Target: Carboxypeptidase, from Pentapetalae, numbered sequentially along the chain shown: MSVLIGELVKSGIRVLIYSGDQDSIIPLTSTQTLVNGLAEDLGLQTNVPYRVWFEEKQVAGWTQAYSDALSYATVRGAGHEAPISQPERSLLLFTSFLTGMPLPKA
Starting binder, a nanobody, numbered the same way: QVQLQESGGGLVQAGGSLRLTCALSERSSNLQRMGWFRQPPGKEREFVASLDVRYGTPHYTDSVKGRFTISRDNAENTLYLQMNSLKTEDTAVYYCAAAFGYTGGIPLLLQYWGQGTQVTVSS

Predicted starting complex, target first:
């Protein structure tokens, strides 16, 4: 799975990987480990340090991004299907990804 | 593999209308979101409008609310941007973008961009 994602990143496709922090099917720590390992294997530089992000002035999760190619974010309060369990936070996350704009810092 | 092709750009007078079209080369149950973005001369690319594929919920940047309408034709695999009451500030290269979910259990989005179409609004 990570090899396929790596080939997509190398081909110039932008990739967002996200985790609901209530996801009982895929633990958040497993996804984070995969993303960190992928970024290292591809030699990507961190351009957004690991930080919290906000939605409507509330903590919405954590995020980290690498070289405009690979983004990682958690969605606070989301389960396995984040758009269903946290639609407003997922919308902000996906819109920010599409625009290339940083997730809110406050 | 996945290709986005914009059309419908051109020269139009202020107050006029244009309809942009974005043809997506593949149908996919993994399509999550489509959107329109623009790059004004000498400025960074900025968000214009987006559409959630599953729920059909549109979102717009404030400067275009009430003037622009995003819509999608599932049968034609086509995204539209209807631009009314155009202003000189709307002059930009307009890009279509699509975000796909990955099949395989990892929650991810993959983003593809079109080549852009020029919109020029003259006074």
């Amino acid at each position: 799975m990570s090899v396929l994602i790596g080939e997509l990143v190398k081909s110039g496709i932008r990739v967002l990987i996200y985790s609901g922090d209530q996801d009982s099917i895929i633990p958040l720590t497993s996804t984070q480990t995969l993303v960190n390992g992928l970024a290292e294997d591809l030699g990507l530089q961190t351009n957004v340090p690991y930080r919290v992000w906000f939605e409507e002035k509330q903590v919405a999760g954590w995020t980290q991004a690498y070289s405009d190619a690979l983004s990682y974010a958690t969605v606070r309060g989301a389960g396995h299907e984040a758009p269903i369990s946290q639609p407003e936070r997922s919308l902000l996350l996906f819109t920010s990804f599409l625009t290339g704009m940083p997730l809110p810092k406050a | 593999q996945v290709q986005l092709q914009e059309s419908g750009g051109g020269l139009v007078q202020a107050g006029g209308s244009l309809r942009l079209t974005c043809a997506l080369s593949e149908r996919s149950s993994n399509l999550q979101r489509m959107g329109w973005f623009r790059q004004p001369p000498g400025k960074e690319r900025e968000f214009v409008a987006s559409l959630d594929v599953r729920y059909g919920t549109p979102h717009y940047t404030d400067s275009v609310k009430g003037r622009f309408t995003i819509s999608r034709d599932n049968a034609e695999n086509t995204l539209y941007l209807q631009m009314n009451s155009l202003k000189t500030e709307d002059t930009a290269v307009y890009y279509c973008a699509a975000a796909f979910g990955y099949t395989g259990g990892i929650p991810l989005l993959l983003q593809y961009w079109g080549q852009g179409t020029q919109v020029t609004v003259s006074s």

Every verdict on binding below comes from a computed prediction about the interface, and the structures are computed models too; nothing here was measured.

## Variant 1: S50D and L110F

Q: The binder's S50 sits in CDR2 and L110 in CDR3. What happens if S50 becomes an acid and L110 a larger, aromatic residue?

A: The variant is predicted to bind far more weakly, so the parent sequence stays as it is. In the parent, S50 only grazes target T95, while L110 packs against L8, I13 and V15. In the variant, neither new side chain is placed with confidence. Phenylalanine's extra bulk may suit this pocket poorly, but the added charge at position 50 could equally be to blame.

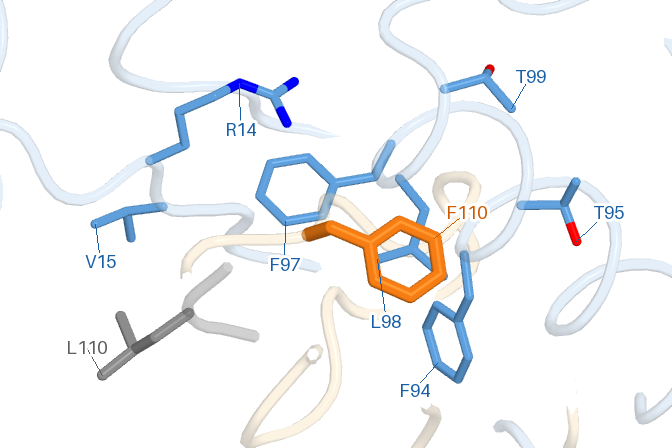
Close-up of L110F laid onto the parent pose, with the old side chain gray, the new one orange and target residues including R14, V15, F97 and L98 blue. Here and below, any dashes link polar atoms that lie close in one sampled model; the discussion ignores those that don't recur across predictions.

## Variant 2: L110I and Q111L

Q: Now two neighbors in CDR3 change: L110 to its isomer isoleucine, and polar Q111 to greasy leucine. Does the swap matter?

A: Hardly: the modelled interaction is about as strong as before, and neither substitution is kept. I110 holds L8 but loses its packing on I13 and V15. L111 keeps the backbone H-bond with R14 and the packing on R14 and F97, but gives up the side-chain H-bonds to R14 and to the backbone of L98. Perhaps leucine's greasy surface makes up for the lost polar contacts.

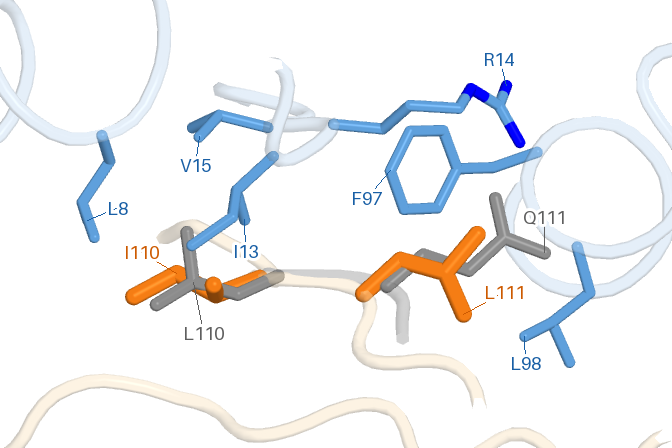
Close-up of L110I and Q111L beside target residues L8, I13, R14, V15, F97 and L98.

## Variant 3: Q111P

Q: Take position 111 alone, and put in proline, which has no backbone NH to offer. What should we expect?

A: This variant ranks higher in predicted binding, and P111 joins the parent sequence. All the H-bonds of Q111, to R14 and to the backbone of L98, disappear, yet P111 still packs on R14, F97 and L98. Elsewhere, the binder's F37 and S50 now pack on F94, and F47 on L91. A likely reason is that proline stiffens the loop while preserving its packing.

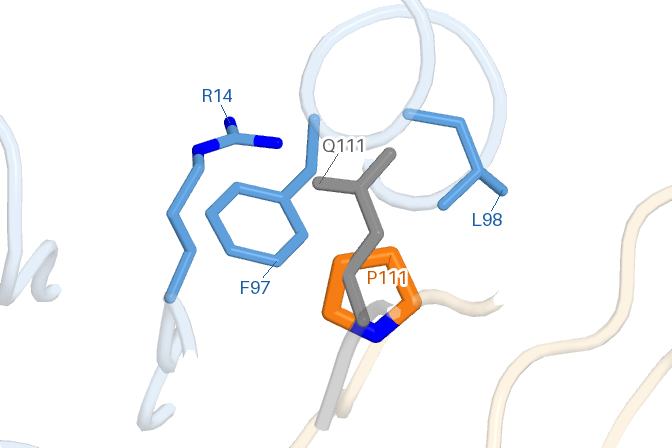
Close-up of Q111P beside target residues R14, F97 and L98.

## Variant 4: R54G and P111I

Q: What if CDR2 loses the charged side chain of R54, while P111 becomes the flexible, branched isoleucine?

A: The modelled interaction gets far weaker, and both substitutions are dropped. Before the change, R54 forms a salt bridge with target E81, and P111 packs on R14, F97 and L98. Afterwards, neither position has a confident placement. Glycine cannot replace arginine's charge, which may explain part of the loss, though the two effects cannot be separated here.

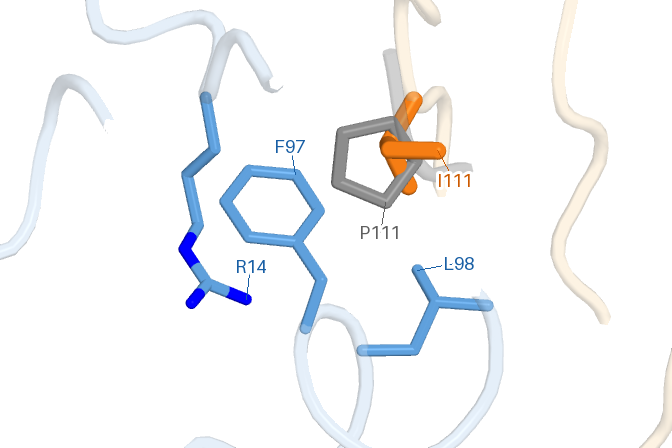
Close-up of P111I beside target residues R14, F97 and L98.

## Variant 5: T103R and L110I

Q: L110I returns, this time with a positive charge at CDR3 position 103. Does the company it keeps change the result?

A: The pair is predicted to bind more tightly, and both substitutions are carried forward. The contacts do not say why. Neither T103 nor R103 makes a steady contact with the target, and I110 touches L8, I13, R14 and V15 only lightly, where L110 packed on L8 and V15. All we can safely infer is that isoleucine, similar in size and greasiness, is tolerated here.

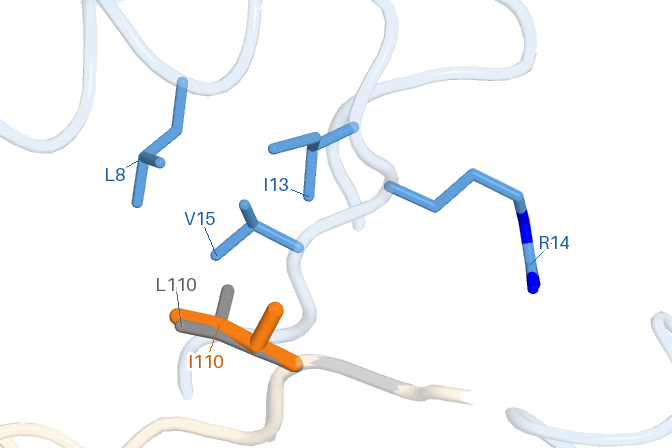
Close-up of L110I beside target residues L8, I13, R14 and V15.

## Variant 6: G35L, G101I and P107R

Q: Two glycines, G35 in CDR1 and G101 in CDR3, gain greasy side chains, and P107 in CDR3 becomes arginine. Do three larger residues give a better grip?

A: No, this one ranks far lower, and the parent sequence is unchanged. Yet the contacts look richer: L35 packs on L98, and R107 adds a salt bridge with E81 while keeping its backbone H-bond with Y18. I101 merely brushes Y18. Among the losses is the H-bond from the binder's Y55 to E81. Crowding from the added bulk is one possible cause, but no single substitution can be blamed.

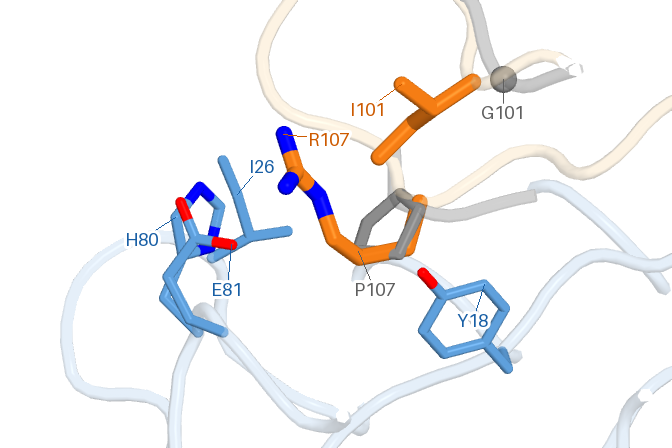
Close-up of P107R and G101I beside target residues Y18, I26, H80 and E81.

## Variant 7: G105D and P107R

Q: Suppose P107R is tried again, now with an acid replacing G105 two positions earlier in CDR3. Is this a better setting for the arginine?

A: The prediction is again far weaker binding, and nothing is kept. G105 lightly touches M1, I26 and H80; D105 has no steady contact. R107 keeps the backbone H-bond with Y18 and gains an H-bond to T31, but packs on I26 instead of H80. A charged aspartate may sit badly near greasy M1 and I26, although this pair does not isolate its effect.

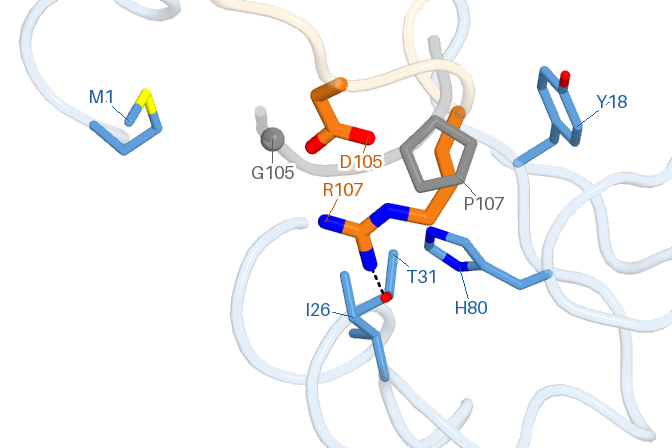
Close-up of P107R and G105D beside target residues M1, Y18, I26, T31 and H80.

## Variant 8: D52G and Y55R

Q: In CDR2, D52 loses its side chain and aromatic Y55 becomes arginine. Could a positive charge do the tyrosine's job?

A: Not in this pairing: the modelled interaction becomes much weaker, and the parent sequence stands. Y55 starts with an H-bond to E81 and packing on P83 and I84, while D52 lightly touches P83. Neither replacement makes a steady contact. Losing the tyrosine's broad aromatic surface is the likeliest reason.

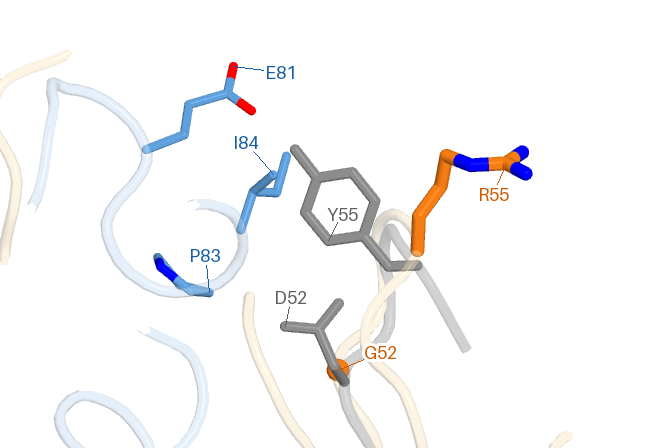
Close-up of Y55R and D52G beside target residues E81, P83 and I84.

## Variant 9: G105D and P111Q

Q: What if P111 goes back to the original glutamine, alongside G105D?

A: Predicted binding falls steeply, and both changes are discarded. The light contacts of G105 and the packing of P111 on R14, F97 and L98 give way to positions with no confident placement. Glutamine served in the starting binder, so the acid at 105 is a reasonable suspect, but not a proven one.

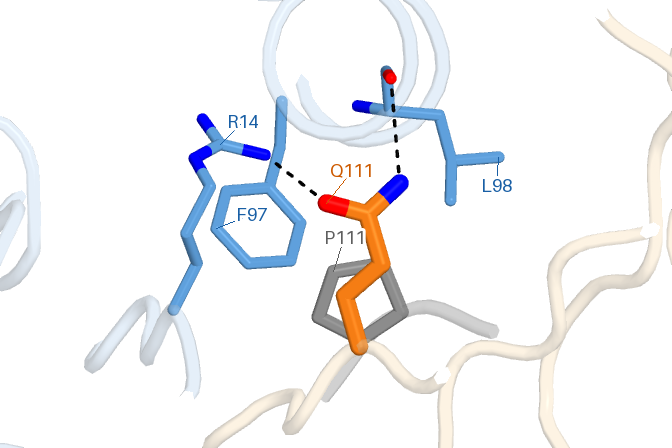
Close-up of P111Q beside target residues R14, F97 and L98.

## Variant 10: Q32K

Q: A single substitution in CDR1 now turns neutral Q32 into positively charged lysine. Is that a small matter?

A: It is enough to make the variant rank lower, so Q32 stays. Q32 just touches Y18, and K32 loses even that. Meanwhile, the binder's I106 shifts its packing from I26 to M1, and L108 gains V15. These modest changes do not clearly explain the result.

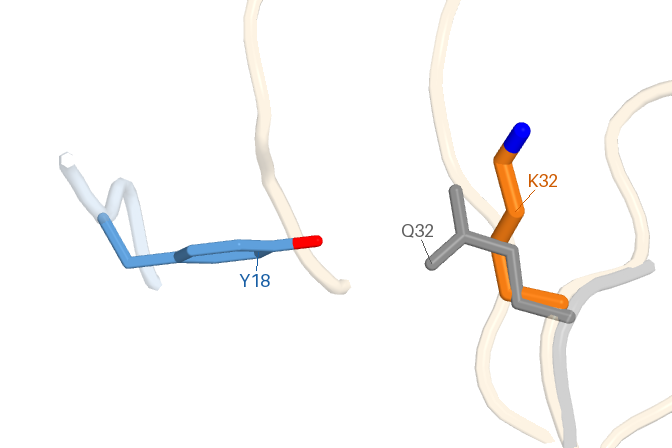
Close-up of Q32K beside target residue Y18.

## Variant 11: H59K

Q: At H59 in CDR2, lysine could reach for an acid on the target. Would a new salt bridge pay off?

A: The salt bridge forms in the model, with E88, but the variant is still predicted to bind more weakly, and H59 is retained. Packing on L91 survives the change. The contacts alone would suggest a gain; perhaps the cost of stripping water from the lysine outweighs it.

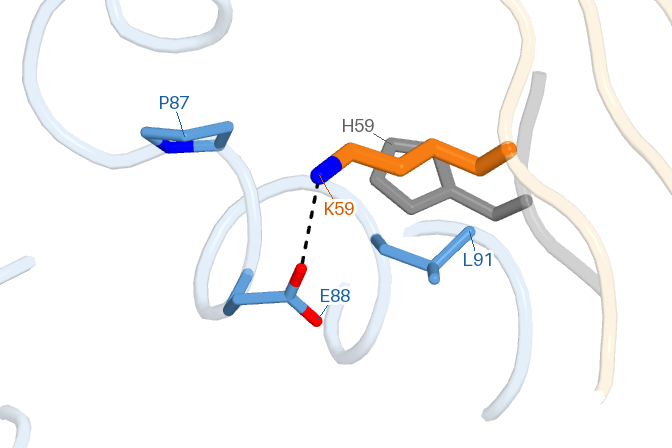
Close-up of H59K beside target residues P87, E88 and L91.

## Variant 12: P58T and P107R

Q: P107R comes back once more, now paired with P58T in CDR2. What does the new partner bring?

A: This pair ranks higher, and both substitutions enter the parent sequence. T58, like P58, has no steady target contact. R107 keeps the backbone H-bond with Y18 and the packing on Y18 and H80, then adds an H-bond to H80 and a salt bridge with E81. The attraction between opposite charges probably helps, though P58T may contribute too.

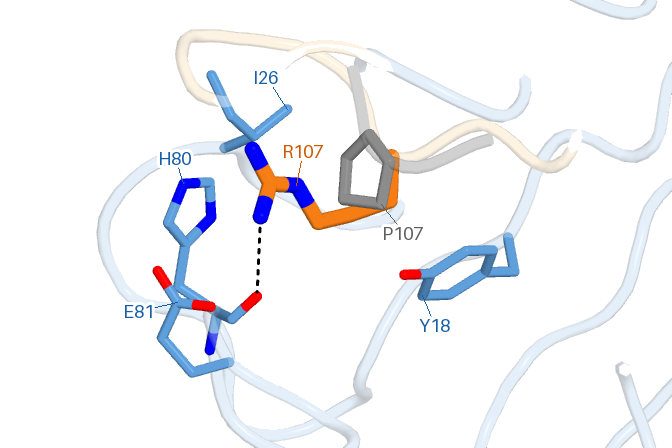
Close-up of P107R beside target residues Y18, I26, H80 and E81.

## Variant 13: R33D

Q: What if R33 in CDR1, long and positive, becomes short and negative?

A: Modelled binding weakens greatly, and here one substitution alone is responsible. R33 packs on F94, in a target helix; D33 has no confident placement. Aspartate is probably too short to cover the phenylalanine as arginine does. R33 remains.

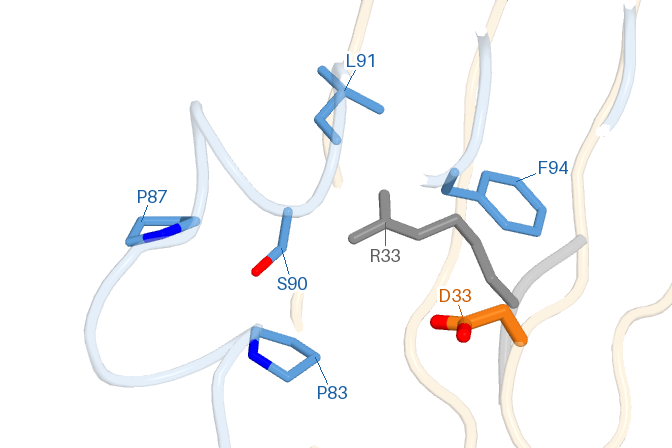
Close-up of R33D beside target residues P83, P87, S90, L91 and F94.

## Variant 14: R33E and R107T

Q: Glutamate is longer than aspartate. Does it fare better at position 33, when R107 also becomes threonine?

A: The variant is predicted to bind far more weakly, and the parent sequence keeps both arginines. The packing of R33 on F94 and R107's contacts with Y18, H80 and E81 are no longer modelled with confidence. Removing two positive charges at once may be costly, but the share of each is unknown.

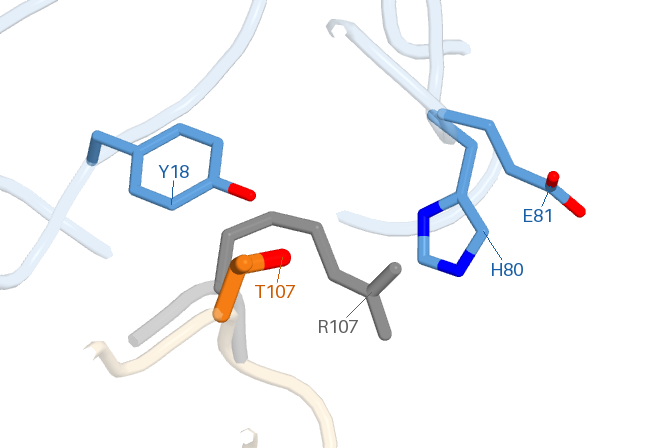
Close-up of R107T beside target residues Y18, H80 and E81.

## Variant 15: G35L, A99L and L108V

Q: Two small residues, G35 in CDR1 and A99 in CDR3, grow into leucines, while L108 in CDR3 shrinks to valine. Where does the balance fall?

A: The modelled interaction gets stronger, and all three substitutions are adopted. L35 packs on L98, where G35 only grazed F94. L99 reaches F94, F97 and L98, where A99 met F94 alone. V108 keeps I5 but loses I17. More greasy surface against the target's greasy helix is the probable benefit, shared among the three.

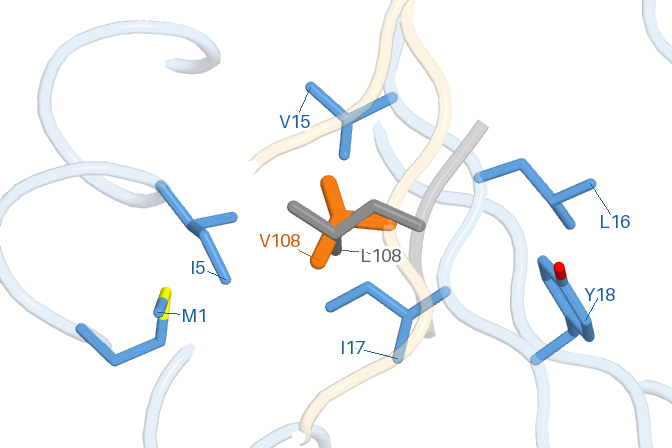
Close-up of L108V beside target residues M1, I5, V15, L16, I17 and Y18.

## Variant 16: D52Y and R107N

Q: CDR2 gains an aromatic ring at position 52, while R107 gives up its charge for asparagine. Which matters more?

A: Neither wins out: predicted binding is essentially level, and the parent sequence is left alone. Y52 packs on P83 and I84, where D52 barely reached P83. N107 loses the salt bridge with E81 but keeps the backbone H-bond with Y18 and makes a side-chain H-bond to the backbone of H80. The aromatic gain may offset the lost charge.

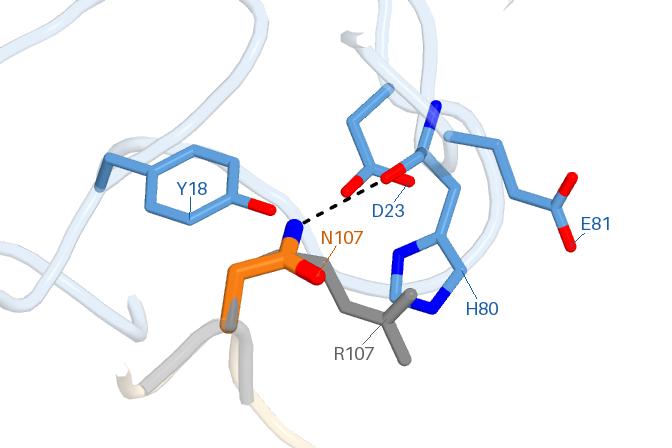
Close-up of R107N beside target residues Y18, D23, H80 and E81.

## Variant 17: L35G, R107T and P111V

Q: What follows if L35 returns to glycine, R107 becomes threonine and P111 becomes valine?

A: The variant ranks far lower, and none of it is kept. L35's packing on L98, R107's contacts with Y18, H80 and E81, and P111's packing on R14 and F97 all lose confident placement. Lost greasy surface and lost charge are both plausible reasons, inseparable here.

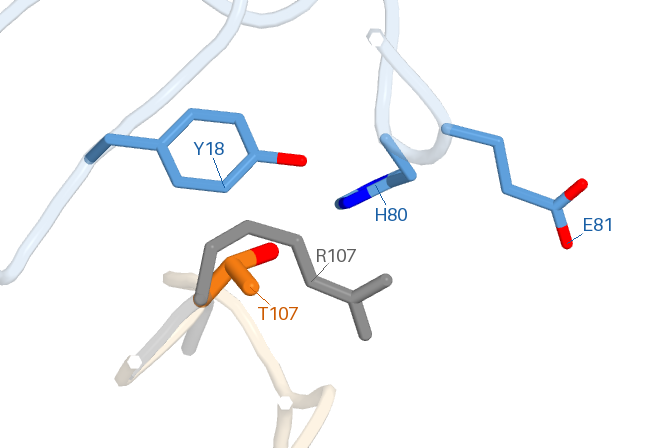
Close-up of R107T beside target residues Y18, H80 and E81.

## What this target wants

The best design is the parent sequence left after variant 15, predicted to bind far more tightly than the starting binder: QVQLQESGGGLVQAGGSLRLTCALSERSSNLQRMLWFRQPPGKEREFVASLDVRYGTTHYTDSVKGRFTISRDNAENTLYLQMNSLKTEDTAVYYCAALFGYRGGIRVLIPYWGQGTQVTVSS

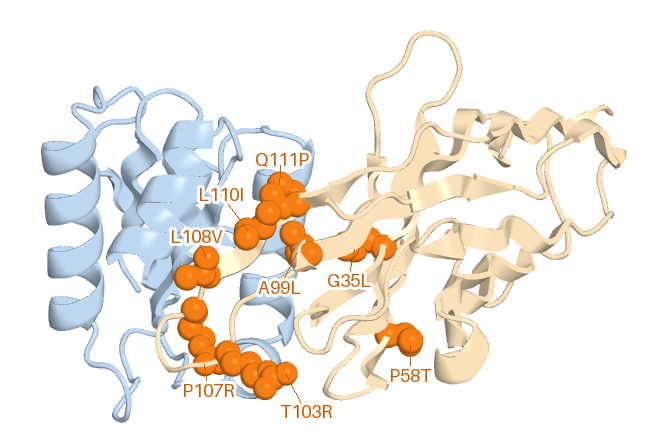
The whole final complex, with the target pale blue, the binder pale orange and the side chains that differ from the start shown as orange spheres.

Q: So what do the predictions favor in a binder for this target?

A: First, greasy cover for the helix residues F94, F97 and L98. Leucines at 35 and 99 supply it, though their gain came together with L108V. R33 also belongs here: aspartate alone is far worse, and glutamate fares badly alongside R107T.

Second, a well-shaped CDR3. Proline at 111 is favored on its own evidence, while isoleucine, valine and a return to glutamine all fall far behind, each in mixed company. At 110, leucine or isoleucine serves; phenylalanine failed, but only beside S50D.

Third, polar partners for H80 and E81. Arginine suits 107 in the final setting, and asparagine holds level alongside D52Y; threonine fails twice, each time with other changes. R54 and Y55 also reach E81, and the variants that remove them do poorly, again in combination.

What should be avoided? The predictions advise against lysine at 32 or 59, and suggest caution with an acid at 105. They also warn against counting contacts: a new salt bridge did not rescue H59K.